Side chains at the interface between a nanobody and thiamine monophosphate synthase

A phenylalanine sits directly beside an aspartate in a loop of thiamine monophosphate synthase from Staphylococcus, an oily ring next to a negative charge. This enzyme is our target, and the pair lies within the site considered here. The binder is a nanobody, a single antibody domain with three variable loops called CDR1, CDR2 and CDR3.

Target sequence: MIIAVTPYELLTDQHIQRLNMIEPQIDGVLLRTPMTQLSLIEWLHALLQDEFPKSKVIIHTDITLAKRMGIQRLHFKEGDKQAFHLKETHPSYSVSMSVHHVESIIKAREHQLDFGLFGHVFPSASKQGKPPRTNAEVCAALSEQFPLIAIGGIDQHTVTQVNPKFIGMACIRSAFNIPIQVFDEMVQKWKMNKER

Starting nanobody: QWQLVESGGGLVQAGGSLRLSCTASGFISDFAQVGWYRQTAGNEREWVAFILGLDITRYADSVKGRFTISRDNAKNTVYLQMNSLKPEDTAVYYCAANRPFLFVLSAGYYDYWGQGTPVTVSS

All structures and outcomes here are computed predictions, and none has been tested in the laboratory. Residues are numbered sequentially along each chain, without an antibody numbering scheme. Each candidate is made from the best design so far and compared with it.

1. What happens when the binder's CDR3 takes the edit Phe103 to Gly? Prediction: the candidate comes out behind the starting design. The phenylalanine ring rests against the target's Asp114, Phe115, Pro147 and Ile167, a mostly nonpolar patch. Glycine has no side chain to cover that surface, and the calculation can no longer place the nanobody with confidence. In this design, the ring probably helps to hold the binder against the patch. Phe103 stays.

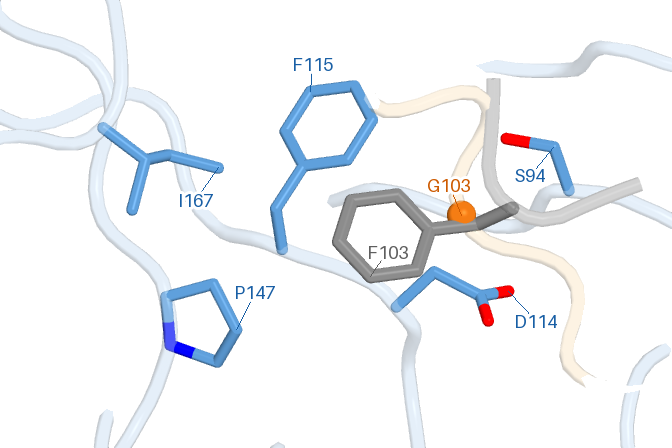
Binder Phe103 to Gly, with the old side chain in gray, the new residue in orange, and target Ser94, Asp114, Phe115, Pro147 and Ile167 in blue. Dashes in these pictures mark polar contacts in a single prediction; the text follows the consensus of the predictions, so the two can differ.

2. How does a positive charge fare at the same position, with Phe103 to Arg? Prediction: it is strongly disfavored by the calculation. One might expect arginine to pair with the target's Asp114, but the ring's other partners, Phe115, Pro147 and Ile167, are all hydrophobic. No reliable arrangement of the complex emerges. A likely reason is that a charged group gives up water reluctantly and gains little from such neighbors. The starting design remains the best so far.

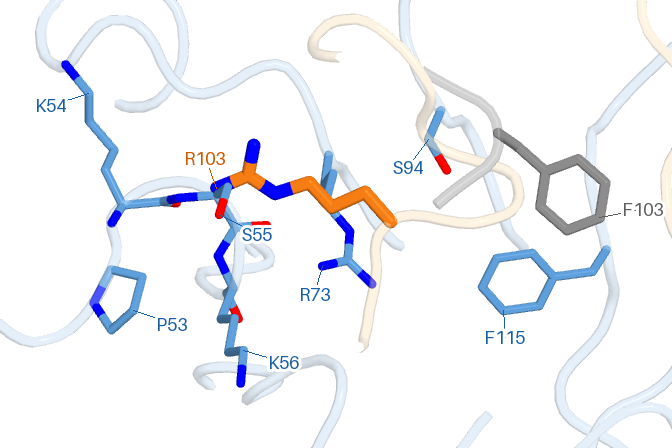
Binder Phe103 to Arg, overlaid on the earlier pose, with target residues including Ser55, Arg73, Ser94 and Phe115.

3. What about Tyr109 to Val, farther along the binder's CDR3? Prediction: this candidate comes out behind. The tyrosine lies against the target's Ser55, Gln72 and Arg73 and forms a hydrogen bond to the backbone of Gln72. Valine is much shorter and has no hydroxyl, so it probably cannot span the same polar surface. With it, the nanobody's position becomes uncertain, and Tyr109 is kept.

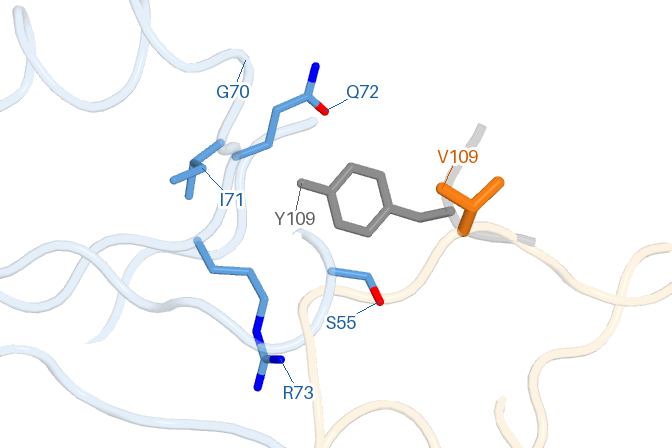
Binder Tyr109 to Val, overlaid on the earlier pose, with target Ser55, Gly70, Ile71, Gln72 and Arg73.

4. What does a flexible nonpolar chain do in place of a ring, with the binder's Phe103 to Met? Prediction: the calculation disfavors it. Methionine is chemically suited to the target's Phe115, Pro147 and Ile167, yet the candidate finds no dependable placement. Hydrophobic character alone seems insufficient here in the starting design, where the flat, rigid shape of the ring may matter too. The edit is set aside.

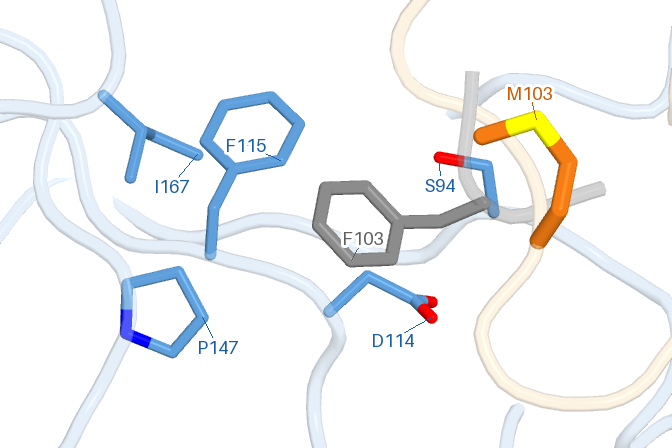
Binder Phe103 to Met, with target Ser94, Asp114, Phe115, Pro147 and Ile167.

5. One residue earlier in the binder's CDR3, what follows from Leu102 to Glu? Prediction: the candidate comes out far behind. Leu102 forms a hydrogen bond to the target's Ser94 through its backbone, which glutamate could in principle do as well. Even so, the modelled complex becomes unreliable, and that bond alone does not explain why. Perhaps a negative charge is poorly tolerated near the target's acidic Asp27 and Asp114 and nonpolar Phe115. Leucine stays.

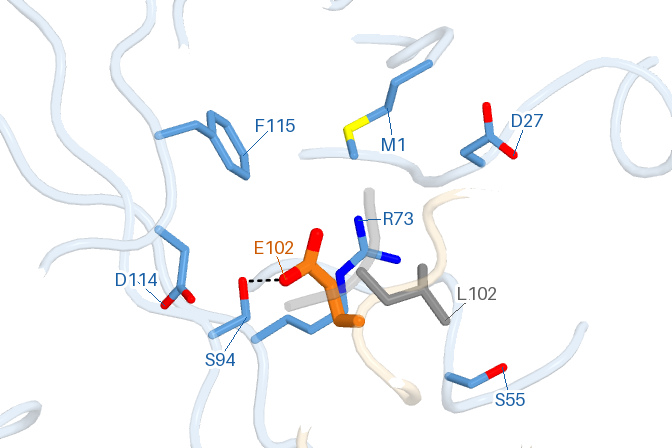
Binder Leu102 to Glu, with target residues including Asp27, Arg73, Ser94, Asp114 and Phe115.

6. Turning to the binder's CDR2, what is the effect of Arg58 to Leu? Prediction: the edit is disfavored by the calculation. The arginine has mixed surroundings: it makes a salt bridge with the target's Asp114 and a hydrogen bond to the backbone of Leu113, but it also lies near the positive charge of the target's Lys87. Leucine removes the attractions along with the possible repulsion, and the binder has no well-defined position. The attractions appear to count for more, and Arg58 is retained.

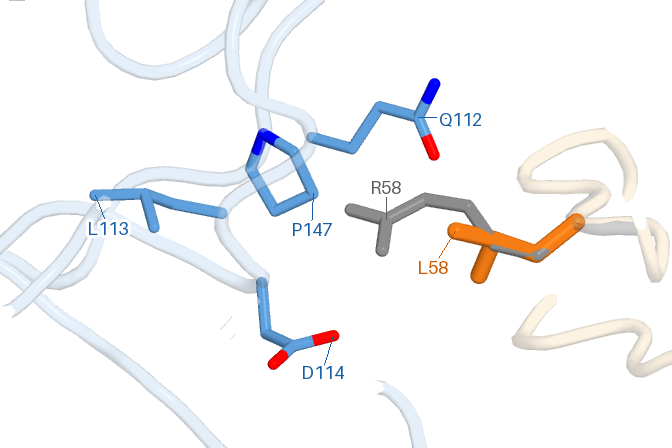
Binder Arg58 to Leu, overlaid on the earlier pose, with target Gln112, Leu113, Asp114 and Pro147.

7. In the same binder loop, how does Gly53 to Val turn out? Prediction: it comes out far ahead. The glycine makes no consistent contact with the target, whereas valine nestles against the target's Pro147 and Ile167. Nearby, binder Leu54 now meets target Phe146 and Pro147, and binder Arg58 gains a hydrogen bond to the backbone of target Gln112, although binder Phe101 loses touch with target Met1. The small branched side chain plausibly fills a hydrophobic gap and seats CDR2 more closely. This becomes the best design so far, and Val53 is carried forward.

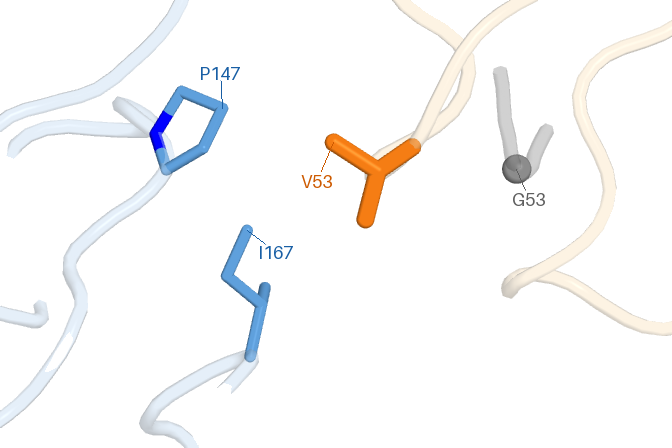
Binder Gly53 to Val, with the old binder overlaid on the new pose, beside target Pro147 and Ile167.

8. What if a glycine in the binder's CDR3 receives a side chain, with Gly108 to Asp? Prediction: the candidate falls behind the Val53 design. Neither residue at position 108 keeps up any contact with the target, and the differences appear elsewhere. Binder Phe101 gains packing against target Met1 and Ile167, while binder Leu54 parts from target Phe146 and binder Phe103 from target Ser94. The effect therefore looks indirect, perhaps because glycine allows a loop shape that aspartate adopts less easily. Gly108 stays.

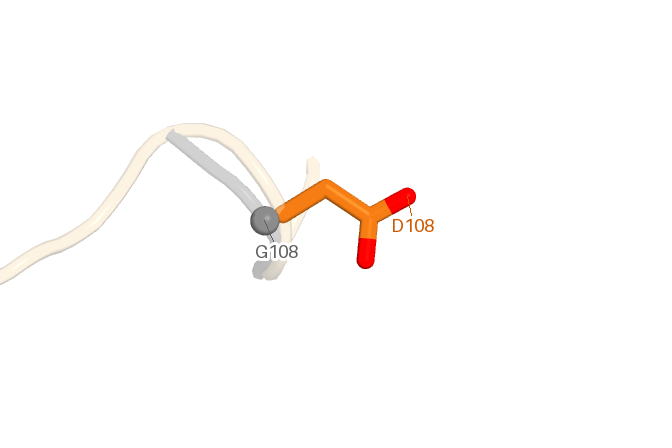
Binder Gly108 to Asp, with no target residue near enough to be drawn.

9. With Val53 in place, how does the binder respond to Arg58 to Leu? Prediction: the calculation strongly disfavors it. In the best design so far, the arginine forms a hydrogen bond to the backbone of the target's Gln112. A leucine side chain cannot make that bond, and again no trustworthy complex results. Leucine has now lost in two settings, which suggests that this target loop is best met by a long side chain able to donate hydrogen bonds. Arginine is kept.

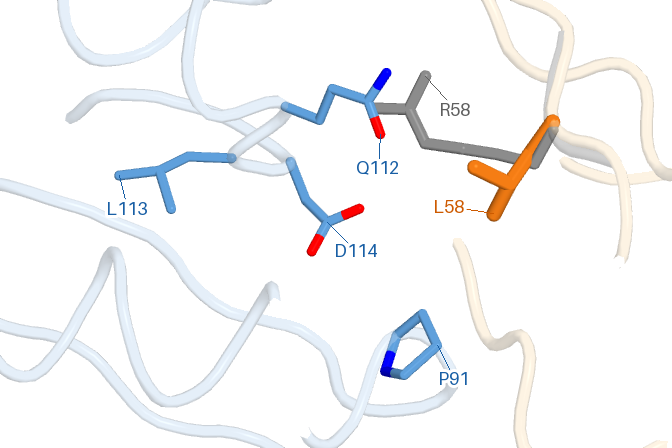
Binder Arg58 to Leu, overlaid on the earlier pose, with target Pro91, Gln112, Leu113 and Asp114.

10. Back in the binder's CDR3, what comes of Val104 to Asp? Prediction: this candidate comes out far behind. The valine fits against the target's Gln72, Arg73 and Ser94, so an acid might seem a natural partner for the arginine. Yet with aspartate the calculation cannot settle on where the nanobody sits. Polar side chains also contain carbon segments, and valine probably lies along these, in a spot where a short charged group would lose water without enough in return. The edit is dropped.

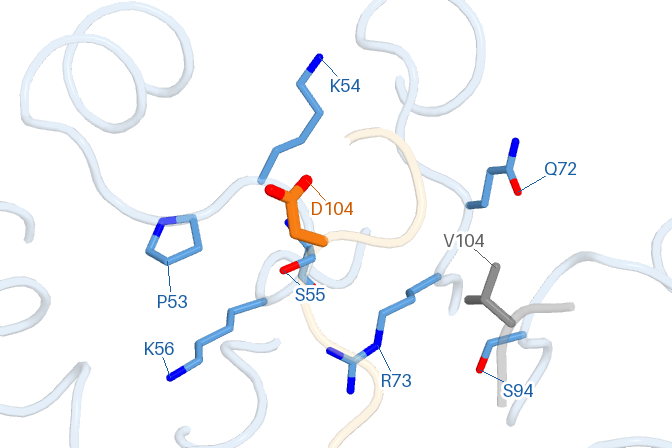
Binder Val104 to Asp, overlaid on the earlier pose, with target residues including Ser55, Gln72, Arg73 and Ser94.

11. And what of an aromatic ring there, with Val104 to Tyr? Prediction: it too is heavily disfavored by the calculation. Valine's fit against the target's Gln72, Arg73 and Ser94 gives way to an uncertain placement of the whole binder. Tyrosine may simply be too large for the space. Taken with the aspartate result, this suggests that the position needs a side chain that is both compact and nonpolar. Val104 remains.

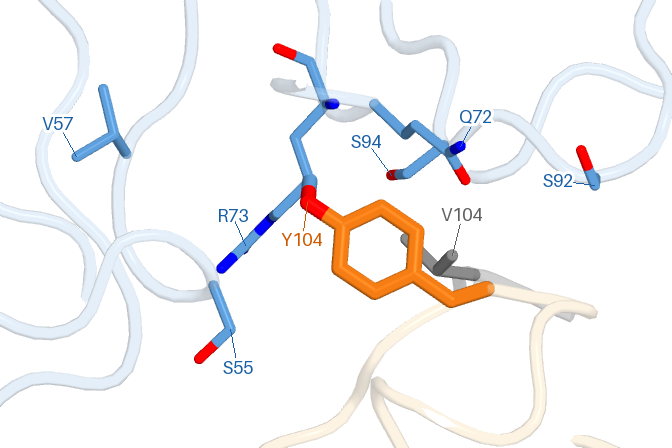
Binder Val104 to Tyr, with target Ser55, Val57, Gln72, Arg73, Ser92 and Ser94.

12. Toward the end of the binder's CDR3, what does Tyr110 to Met do? Prediction: the candidate comes out ahead. Neither tyrosine nor methionine is in regular contact with the target, so the contacts do not explain the result. An influence on how CDR3 folds against the body of the nanobody is possible, though that is only a guess. Met110 joins Val53 in the best design so far.

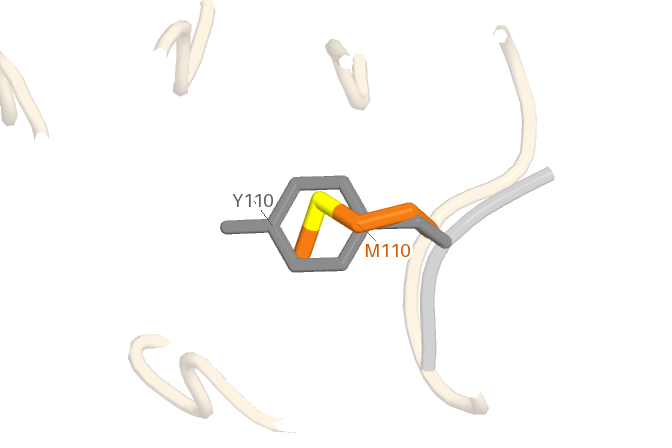
Binder Tyr110 to Met, with no target residue close enough to appear.

13. How does the binder's CDR3 take Pro100 to Asn? Prediction: the candidate comes out about level with the best design so far. Proline only grazes the target's Asp27, and asparagine does the same. Exchanging a rigid ring for a more flexible polar residue seems to matter little at so light a contact. With no clear gain, Pro100 is kept.

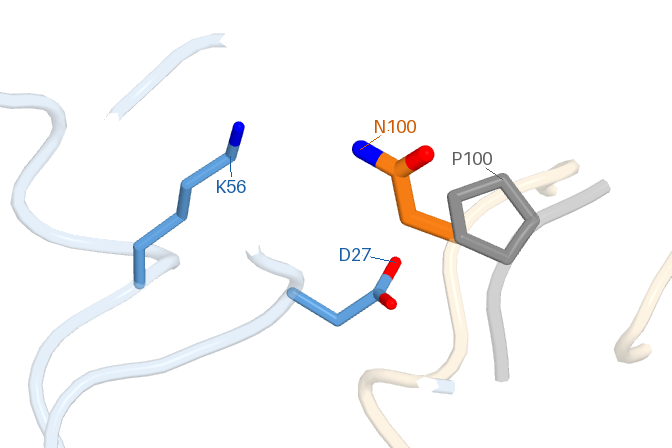
Binder Pro100 to Asn, with target Asp27 and Lys56.

14. In a binder carrying Val53 and Met110, what is the result of Phe103 to Gly? Prediction: the edit is favored by the calculation, reversing its earlier outcome. Before the edit, the ring contacts the target's Met1, Ser94, Asp114, Phe115 and Ile167, while the glycine merely brushes the target's Lys87, Ser92, Tyr93, Ser94 and Asp114. Other binder residues gain packing: Pro100 on target Asp27, Phe101 on target Asp114, and Tyr109 on target Arg73. One reading is that Val53 now covers part of the hydrophobic patch, so the ring is dispensable and its removal lets CDR3 settle closer. Met110 is also new since the first candidate, however, so the reversal cannot be assigned to either edit alone. Gly103 is carried forward.

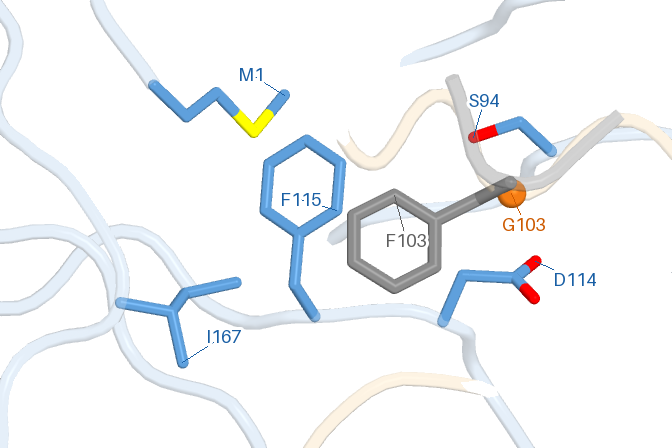
Binder Phe103 to Gly, with target Met1, Ser94, Asp114, Phe115 and Ile167.

15. What happens at the nearby ring in the binder's CDR3, with Phe101 to Leu? Prediction: the candidate comes out behind. Phe101 lies against the target's Met1, Asp114, Phe115 and Ile167, whereas leucine makes only glancing contact with the target's Met1, Asp27, Ser55 and Arg73. Binder Leu102 picks up target Phe115, and binder Arg58 gains a salt bridge with target Asp114 and a hydrogen bond to the backbone of target Leu113. Binder Val104, meanwhile, loses target Gln72. The gains apparently do not make up for the lost packing, particularly the ring's broad cover of the patch. Phe101 stays.

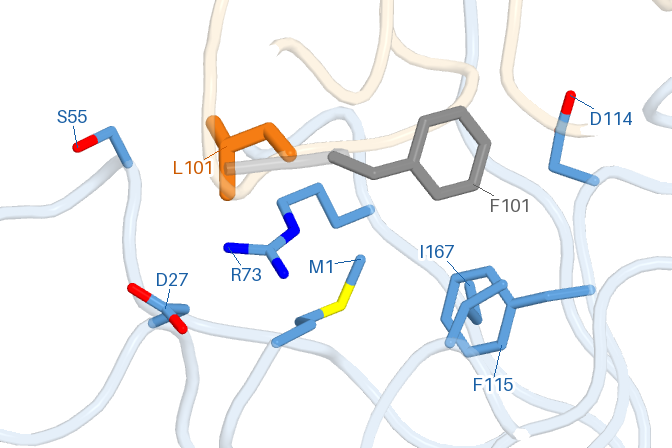
Binder Phe101 to Leu, with target Met1, Asp27, Ser55, Arg73, Asp114, Phe115 and Ile167.

The best design overall is candidate 14, which combines Gly53 to Val, Tyr110 to Met and Phe103 to Gly. It comes out far ahead of the starting design in the prediction, and its interface is modelled with confidence.

Final nanobody: QWQLVESGGGLVQAGGSLRLSCTASGFISDFAQVGWYRQTAGNEREWVAFILVLDITRYADSVKGRFTISRDNAKNTVYLQMNSLKPEDTAVYYCAANRPFLGVLSAGYMDYWGQGTPVTVSS

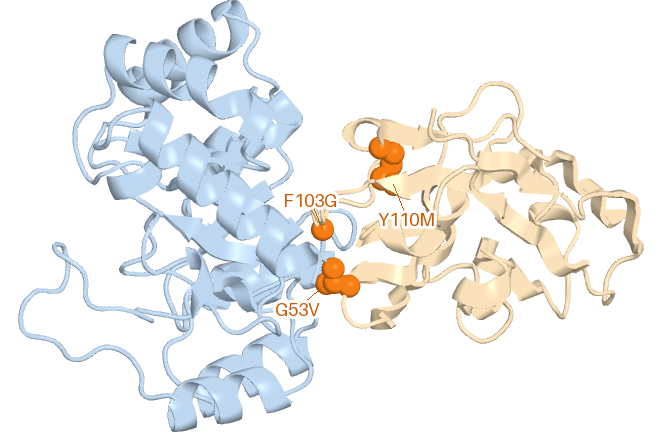
The whole final complex, with the target in pale blue, the binder in pale orange, and the side chains that differ from the start as orange spheres.

What, then, does this target want from a binder? The predictions favor nonpolar cover over the target's Met1, Phe115, Phe146, Pro147 and Ile167. The binder supplies it with the aliphatic Val53, Leu54 and Ile56 of CDR2 and with Phe101 of CDR3, where the aromatic ring is preferred to leucine. Beside this patch, they favor arginine at binder position 58, which reaches the backbone of target Gln112.

On the more polar part of the site, the predictions favor a compact Val104 against target Gln72, Arg73 and Ser94, and a Tyr109 that both packs and forms a hydrogen bond at target Gln72. The backbones of binder Leu102 and Leu105 form hydrogen bonds to target Ser94 and Ser92, respectively. Binder Ser106 adds hydrogen bonds to target Gln72 and Ser92, and the binder's framework Trp47 rests on target Pro91, though neither binder residue is varied here.

The predictions argue against acids at binder positions 102, 104 and 108, a bulky ring at 104, and shorter nonpolar replacements for Arg58 or Tyr109. They prefer methionine to tyrosine at 110, even without steady target contact. Position 103 depends on its setting: phenylalanine is favored over glycine, methionine and especially arginine in the starting design, but glycine is favored once Val53 and Met110 are present. An edit that falls behind in one design can therefore be worth another try after the rest of the binder has changed.